# Mutating a nanobody against a cyanobacterial toxin

The target is a toxin from Cyanobacteriota: MTAQFRLTEPAIQDIEQIADYIARQSGLDRADRFLNKLDAKFAKIAQFPNLGRQRDEILPGLRSLPMDNYLILYMVIGQDVEIFRVVSGYRDLSVLFTDADD

The starting nanobody, numbered sequentially rather than by an antibody scheme: QVQLQESGGGLVQPGGSLRLSCAASGRISSVSFMSWFRQAPGKEREFVAVAYLGSDVTFYADSVQGRFTVSRDDAKNTVYLQMNSLKPEDTAVYYCAIRDLGSPSLGLRYWGQGTQVTVSA

Predicted structure:
Amino acid sequence: MTAQFRLTEPAIQDIEQIADYIARQSGLDRADRFLNKLDAKFAKIAQFPNLGRQRDEILPGLRSLPMDNYLILYMVIGQDVEIFRVVSGYRDLSVLFTDADD
Amino acid sequence: QVQLQESGGGLVQPGGSLRLSCAASGRISSVSFMSWFRQAPGKEREFVAVAYLGSDVTFYADSVQGRFTVSRDDAKNTVYLQMNSLKPEDTAVYYCAIRDLGSPSLGLRYWGQGTQVTVSA
């Protein structure tokens, strides 16, 4: 059995937005290198799902792993991993994950 | 943005069963997590169970594993908590919560108002 990774639609949109930004600021070659690095990181997460920090205080089973200025949010689903989001990684996650007032 | 309504609480004898419902209104994505928590008098609110709406994945607290089951009706945006073999220590207000990881706000958790479950002879 070989573990695989899957991307959610929000994760795909995150990646596209980041790649578009890098392409505009630093050119297509830099954007391609970012995408290759990110894909390799996803494959590494599928192989070693416990690499990311446990974030059970946010959601049971959630993990986060930094890459460059970004944070990869994911969870183990069955035999595979699901990548939920790729977000700016220098924010404190506890600030992002709060309770709604209303 | 998202409103939750719990129902199905009540008084039941030890060993009995209840089924709680949590209906969500508003926009939610498939990258949403609907959870059950409970709070007994004088205690902190504790996690009971969670369902990931994007797949069949669920997680349960150790104290309810094997006795409680989460199911869902995606057409109605509703999750259920089937509680079997109830014990007096299951007495609590049960809260539904939702967190939508696909939202632009990322990670806000919305709570329902709670439904009382009382297990006593």
């Amino acid at each position: 059995m070989t573990a695989q990774f899957r991307l959610t639609e929000p994760a795909i949109q995150d990646i596209e937005q980041i790649a578009d930004y890098i392409a505009r600021q630093s050119g297509l070659d830099r954007a391609d290198r970012f995408l290759n690095k990110l894909d390799a990181k996803f494959a590494k997460i599928a192989q070693f799902p416990n690499l990311g920090r446990q974030r059970d205080e946010i959601l049971p089973g959630l993990r986060s792993l930094p890459m460059d200025n970004y944070l990869i949010l994911y969870m183990v689903i069955g035999q595979d991993v699901e990548i939920f989001r790729v977000v700016s990684g220098y924010r404190d996650l506890s600030v992002l994950f709060t309770d709604a007032d209303d | 943005q998202v409103q939750l309504q719990e129902s199905g609480g009540g008084l039941v004898q030890p060993g009995g069963s209840l089924r709680l419902s949590c209906a969500a209104s508003g926009r939610i994505s498939s990258v949403s997590f609907m959870s059950w928590f409970r709070q007994a008098p004088g205690k902190e609110r504790e996690f009971v169970a969670v369902a990931y709406l994007g797949s069949d994945v669920t997680f349960y607290a150790d104290s309810v594993q094997g006795r409680f089951t989460v199911s869902r009706d995606d057409a109605k945006n509703t999750v259920y908590l089937q509680m079997n073999s109830l014990k007096p220590e299951d007495t609590a207000v049960y809260y539904c919560a939702i967190r939508d990881l696909g939202s632009p706000s990322l990670g806000l958790r919305y709570w329902g108002q709670g439904t009382q479950v009382t297990v006593s002879a």

Binding has not been measured, so every structure and effect below is a computed prediction.

## Round 1: V57H

V57H, in the binder's CDR2, is expected to help and becomes the current lead. Histidine rests against target I77 just as valine does. Elsewhere, binder R109 gains packing with target D99, while contacts to target M75 and R85 drop out. These shifts don't clearly explain the gain.

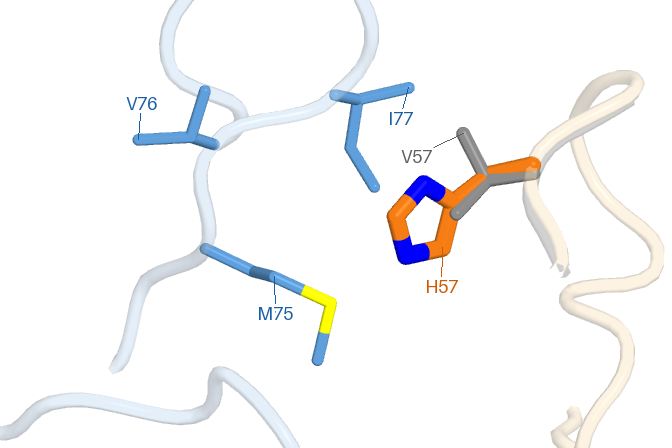
V57H beside target M75, V76 and I77, with the old side chain gray, the new one orange and the target blue. Each close-up shows one of several predicted models, with close polar atoms joined by dashes; only those that persist from model to model count as bonds in the text.

## Round 2: R99A

R99A, in CDR3, is predicted to destabilize the complex severely and is dropped. Arginine lies across target I58, L59 and F97, whereas alanine only grazes L59. All three are hydrophobic, which suggests that arginine's long hydrocarbon stem is useful here.

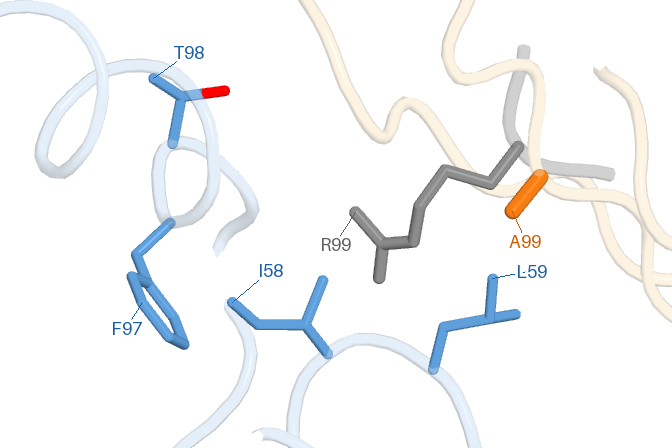
R99A with target I58, L59, F97 and T98.

## Round 3: F33L, L101V, L106T

Combining F33L in CDR1 with L101V and L106T in CDR3 is expected to hurt badly, so the lead stays. In the lead, F33 and L101 together cover target L59, M75, F84 and F97, and L106 meets target V87. The variant cannot be placed reliably. Shrinking three hydrophobic side chains probably removes too much packing, though none can be singled out.

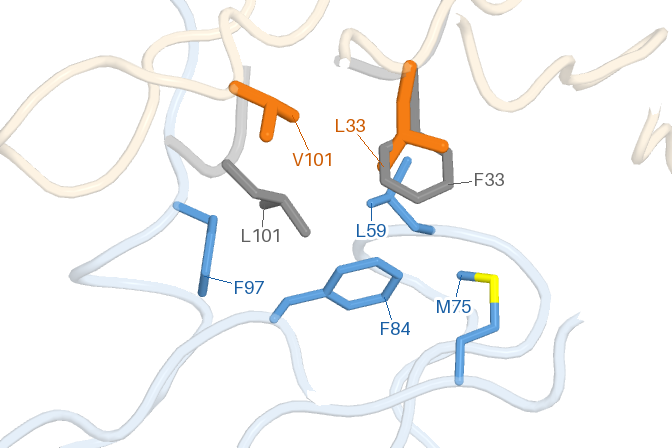
L101V and F33L, overlaid on the earlier design's pose, near target L59, M75, F84 and F97.

## Round 4: R99K, L108Y, R109I

The CDR3 mutations R99K, L108Y and R109I are expected to reduce affinity and are discarded. Lysine keeps target I58 and L59 but misses F97, and tyrosine meets target A100 instead of T98. Isoleucine gives up the salt bridge to target D99 and a backbone hydrogen bond to T98, while binder W111 also loses D99. Any of these losses could matter.

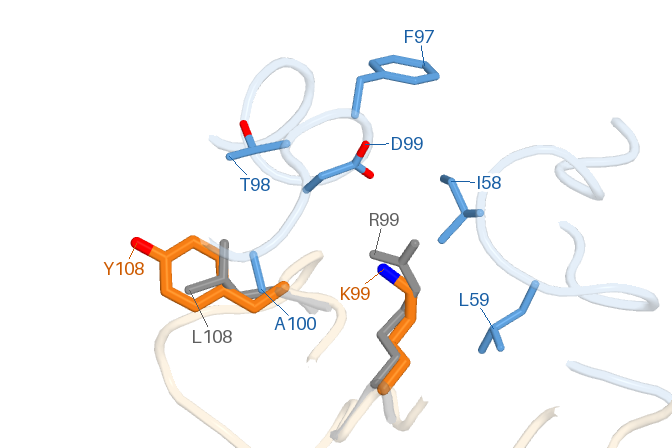
R99K and L108Y among target I58, L59 and F97 through A100.

## Round 5: R99S

A large predicted drop in affinity rules out R99S. The model finds no dependable arrangement for this complex. Like alanine, serine is presumably too short to replace arginine's packing against target I58, L59 and F97.

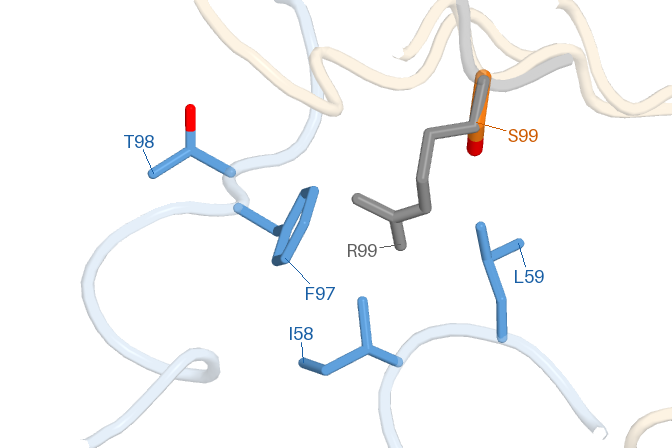
R99S near target I58, L59, F97 and T98.

## Round 6: R99M

R99M is predicted to stabilize the complex, and it joins V57H in the current lead. Methionine retains target I58, L59 and F97. A long, flexible, uncharged chain likely suits this patch because it fills the space without placing a charge against nonpolar groups. Nearby, binder R109 trades its salt bridge with target D99 for a hydrogen bond to the target's I58 backbone, and binder S103 regains its backbone bond to target R85.

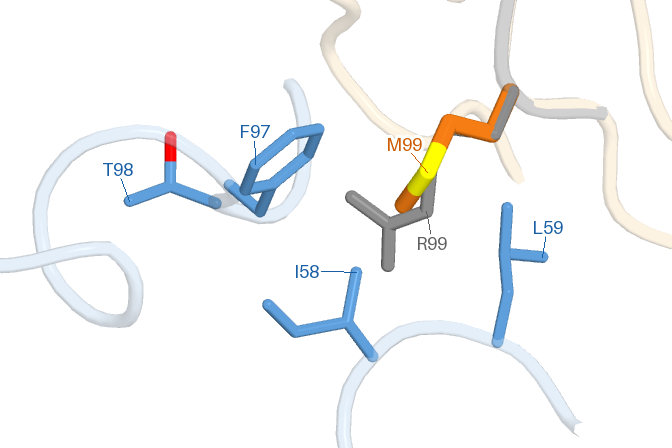
R99M alongside target I58, L59, F97 and T98.

## Round 7: S105H

S105H, in CDR3, is expected to make little difference and isn't kept. Serine only brushes target L96, and histidine makes no lasting contact, so there seems to be little at stake for either.

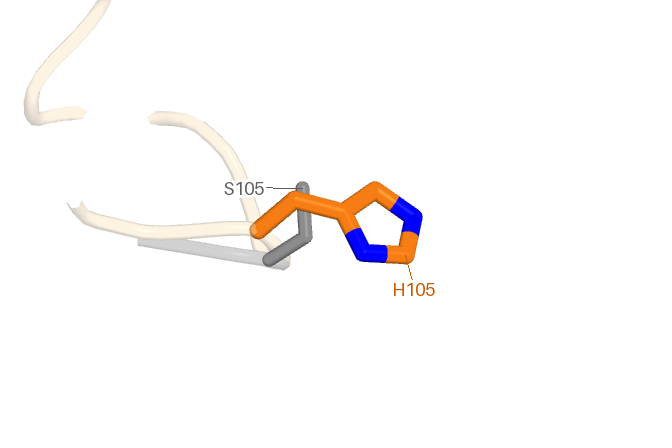
S105H, with no target residue close enough to draw.

## Round 8: V31G

In CDR1, V31G is expected to reduce affinity sharply, so valine stays. It nestles against target T8, P10 and F84, and glycine holds none of them. Binder Y52 and L108 also lose packing with target E82 and T98, respectively. Even a small side chain appears to anchor this loop.

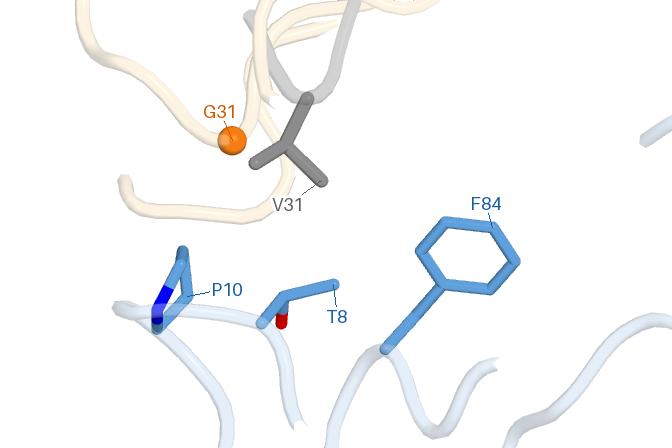
V31G facing target T8, P10 and F84.

## Round 9: S55I, H57V, R109Y

Together, S55I and H57V in CDR2 and R109Y in CDR3 are predicted to destabilize the complex greatly and are rejected. Both new CDR2 residues touch target I77, and tyrosine preserves arginine's hydrogen bonds to target I58, T98 and A100. Binder L108 loses target T98 and the helpful round 1 mutation is undone, but the contacts don't account for so large a penalty.

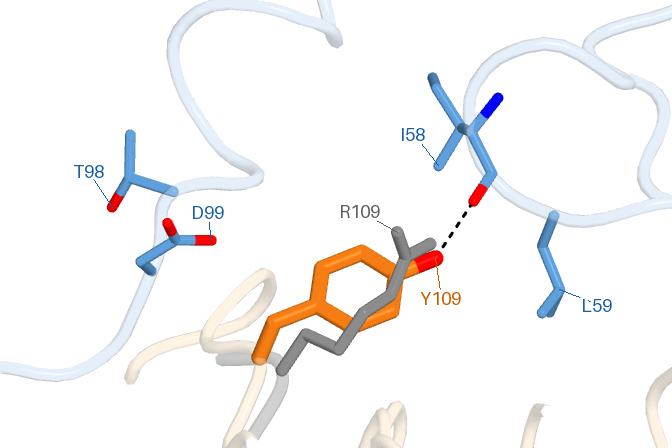
R109Y with target I58, L59, T98 and D99.

## Round 10: V31I, M99L, G107T

V31I in CDR1, with M99L and G107T in CDR3, is expected to hurt, leaving the lead unchanged. Isoleucine loses target F84, leucine loses target I58, and binder L101 comes off target L59. Threonine adds packing with target F97 and a backbone hydrogen bond to L96, apparently too little to compensate. Shape may matter as much as hydrophobicity here.

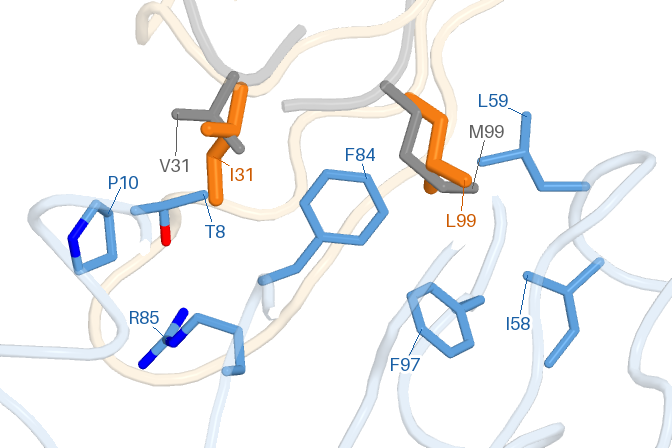
V31I and M99L with target T8, P10, I58, L59, F84 and F97.

## Round 11: H57R, G102A, S103R

Predicted affinity falls with H57R in CDR2 plus G102A and S103R in CDR3, and none is retained. Binder R57 still meets target I77, alanine settles against target P10, and binder R103 keeps the backbone bond to target R85. Other CDR2 packing even increases, so the contacts leave this result unexplained.

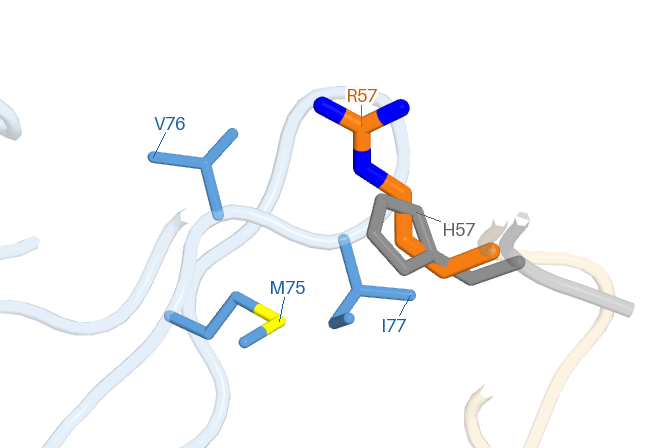
H57R next to target M75, V76 and I77.

## Round 12: S55V, L101Y, S103E

S55V in CDR2, with L101Y and S103E in CDR3, is expected to hurt a great deal and is set aside. No trustworthy binding geometry emerges. In the lead, S55 skims target I77, L101 sits among target L59, F84 and F97, and the L101 and S103 backbones bond to target R85. Tyrosine may be too bulky or polar for leucine's site, but this round doesn't isolate it.

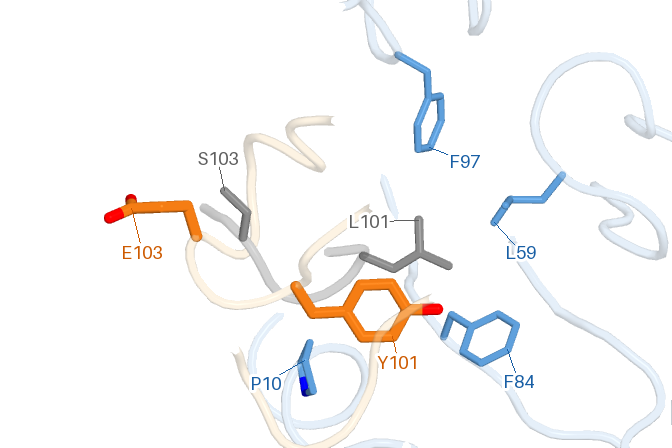
L101Y and S103E, superposed on the earlier design's pose, with target P10, L59, F84 and F97.

## Round 13: Y110R

Y110R, in CDR3, leaves predicted affinity essentially unchanged, and the lead keeps tyrosine. Either residue leans on target A100. Binder R109 recovers its salt bridge to target D99, with no evident net benefit.

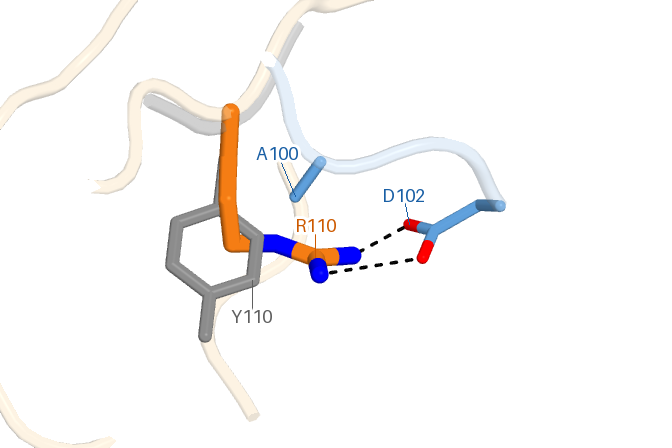
Y110R near target A100 and D102.

## Round 14: F33H

The CDR1 mutation F33H is predicted to be strongly destabilizing and is dropped. Phenylalanine contacts target L59, M75 and F84, while the histidine variant's placement is too uncertain to interpret. This greasy patch seems to need a large nonpolar ring, which would also fit round 3.

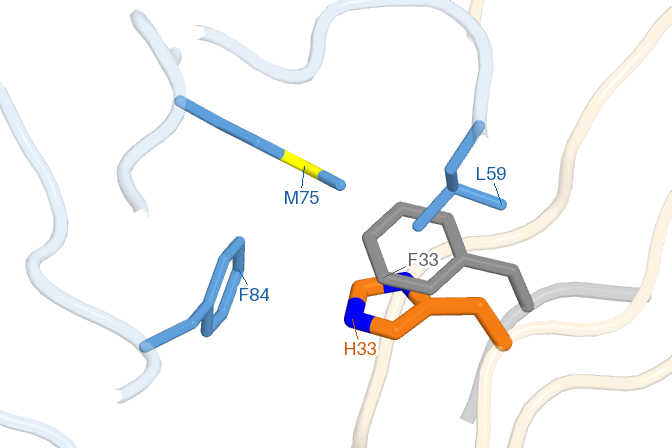
F33H with target L59, M75 and F84.

## Round 15: L106G

L106G, in CDR3, is expected to reduce affinity and isn't adopted. Leucine presses against target L96, whereas glycine only lightly touches target R85 and L96. Binder G107 gains a backbone hydrogen bond to target L96, but that apparently cannot replace the side chain.

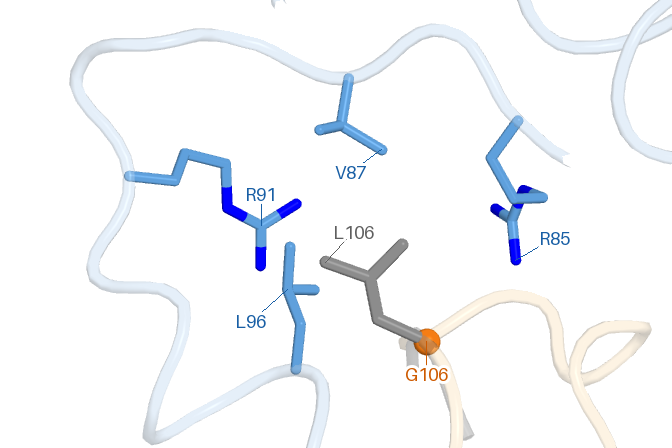
L106G among target R85, V87, R91 and L96.

## Round 16: S103N, G107L, R109Y

The CDR3 set S103N, G107L and R109Y is predicted to destabilize the complex, so the lead stands. Asparagine keeps the backbone bond to target R85, and leucine makes only glancing contact with target L93, L96 and F97. Tyrosine loses the backbone bond to target T98, and binder L101 loses target L59. R109Y also appears in round 9, making it a suspect, though neither round tests it alone.

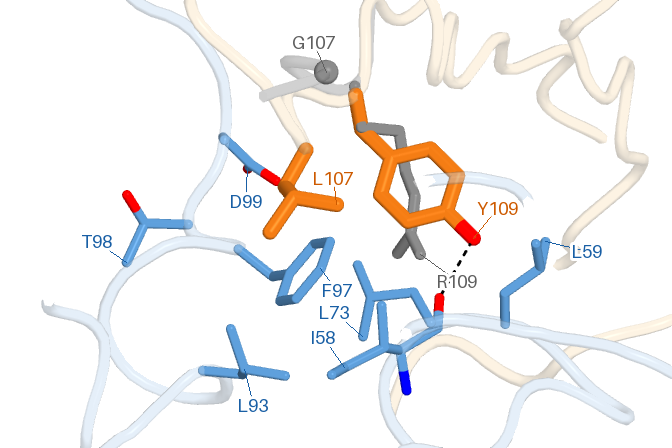
R109Y and G107L with target I58, L59, L93, F97, T98 and D99.

## Round 17: Y52R, H57V, M99L

Y52R and H57V in CDR2, with M99L in CDR3, are expected to reduce affinity steeply and are discarded. Tyrosine lies against target I77, E82 and F84 and hydrogen-bonds to E82, while arginine offers only a salt bridge to E82. Valine keeps target I77, but leucine loses target I58 and L59. Lost packing plausibly outweighs the new charge pair and the gains elsewhere.

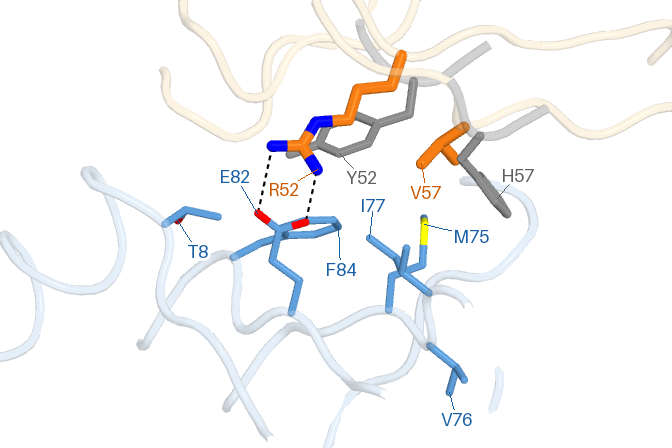
Y52R and H57V near target M75, I77, E82 and F84.

## Round 18: L106W, G107L, Y110R

L106W, G107L and Y110R, all in CDR3, are expected to enhance affinity and enter the current lead. Where the old leucine touches target L96, tryptophan spreads over target L73, R85, V87 and Y90. Binder L107 now engages target Y90, L93, L96 and F97 and bonds to the T98 backbone. Binder R110 has no persistent contact, though R109 regains its salt bridge to target D99.

The broader hydrophobic contact probably explains the gain, since Y110R alone is neutral. L107 fits only loosely in round 16, so it may depend on its neighbors.

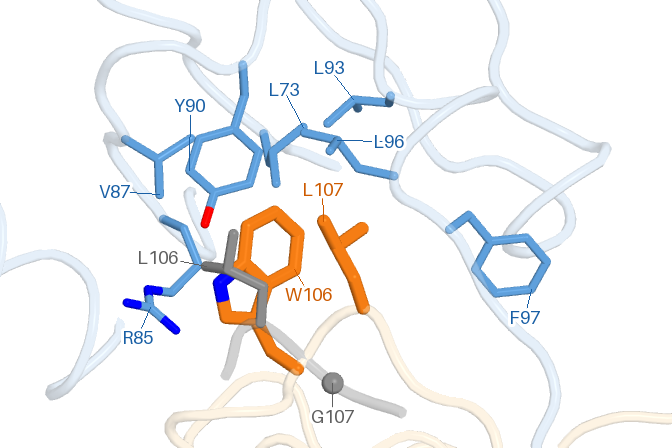
L106W and G107L with target L73, R85, V87, Y90, L93, L96 and F97.

## The resulting design

The best design comes from round 18 and carries V57H, R99M, L106W, G107L and Y110R. It is predicted to form a far more stable complex than the starting nanobody.

Its sequence: QVQLQESGGGLVQPGGSLRLSCAASGRISSVSFMSWFRQAPGKEREFVAVAYLGSDHTFYADSVQGRFTVSRDDAKNTVYLQMNSLKPEDTAVYYCAIMDLGSPSWLLRRWGQGTQVTVSA

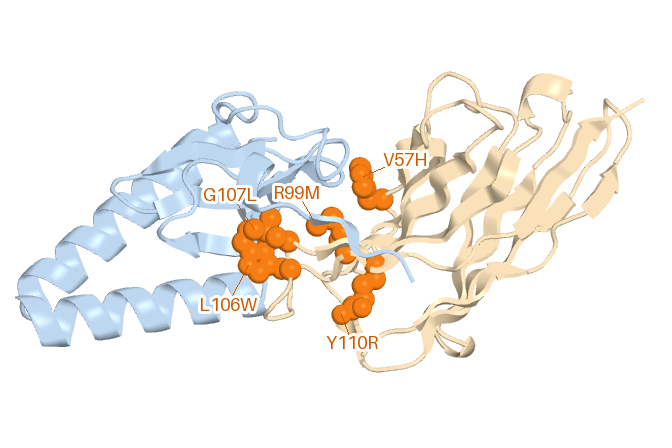
The whole final complex, with the target pale blue, the binder pale orange and side chains that differ from the start as orange spheres.

## What this target wants

The predictions favor well-fitted hydrophobic side chains over target I58, L59, M75, F84 and F97. On the binder, that means phenylalanine at 33, a long uncharged chain such as methionine at 99, and probably leucine at 101. They also favor binder V31 against target T8, P10 and F84, H57 beside target I77, and probably Y52, which combines packing with a hydrogen bond to target E82.

Further along CDR3, the favored pair is W106 with L107, covering the target surface around V87, Y90 and L96. Binder R109 and framework W111 hold the target's T98 to A100 stretch through hydrogen bonds and a salt bridge. Binder positions 105 and 110 each tolerate the substitution tried.

The clearest things to avoid on the binder are glycine at 31 or 106, short side chains at 99 and histidine at 33. Replacing binder Y52, L101 or R109 also looks unfavorable, but that evidence comes only from combined mutations.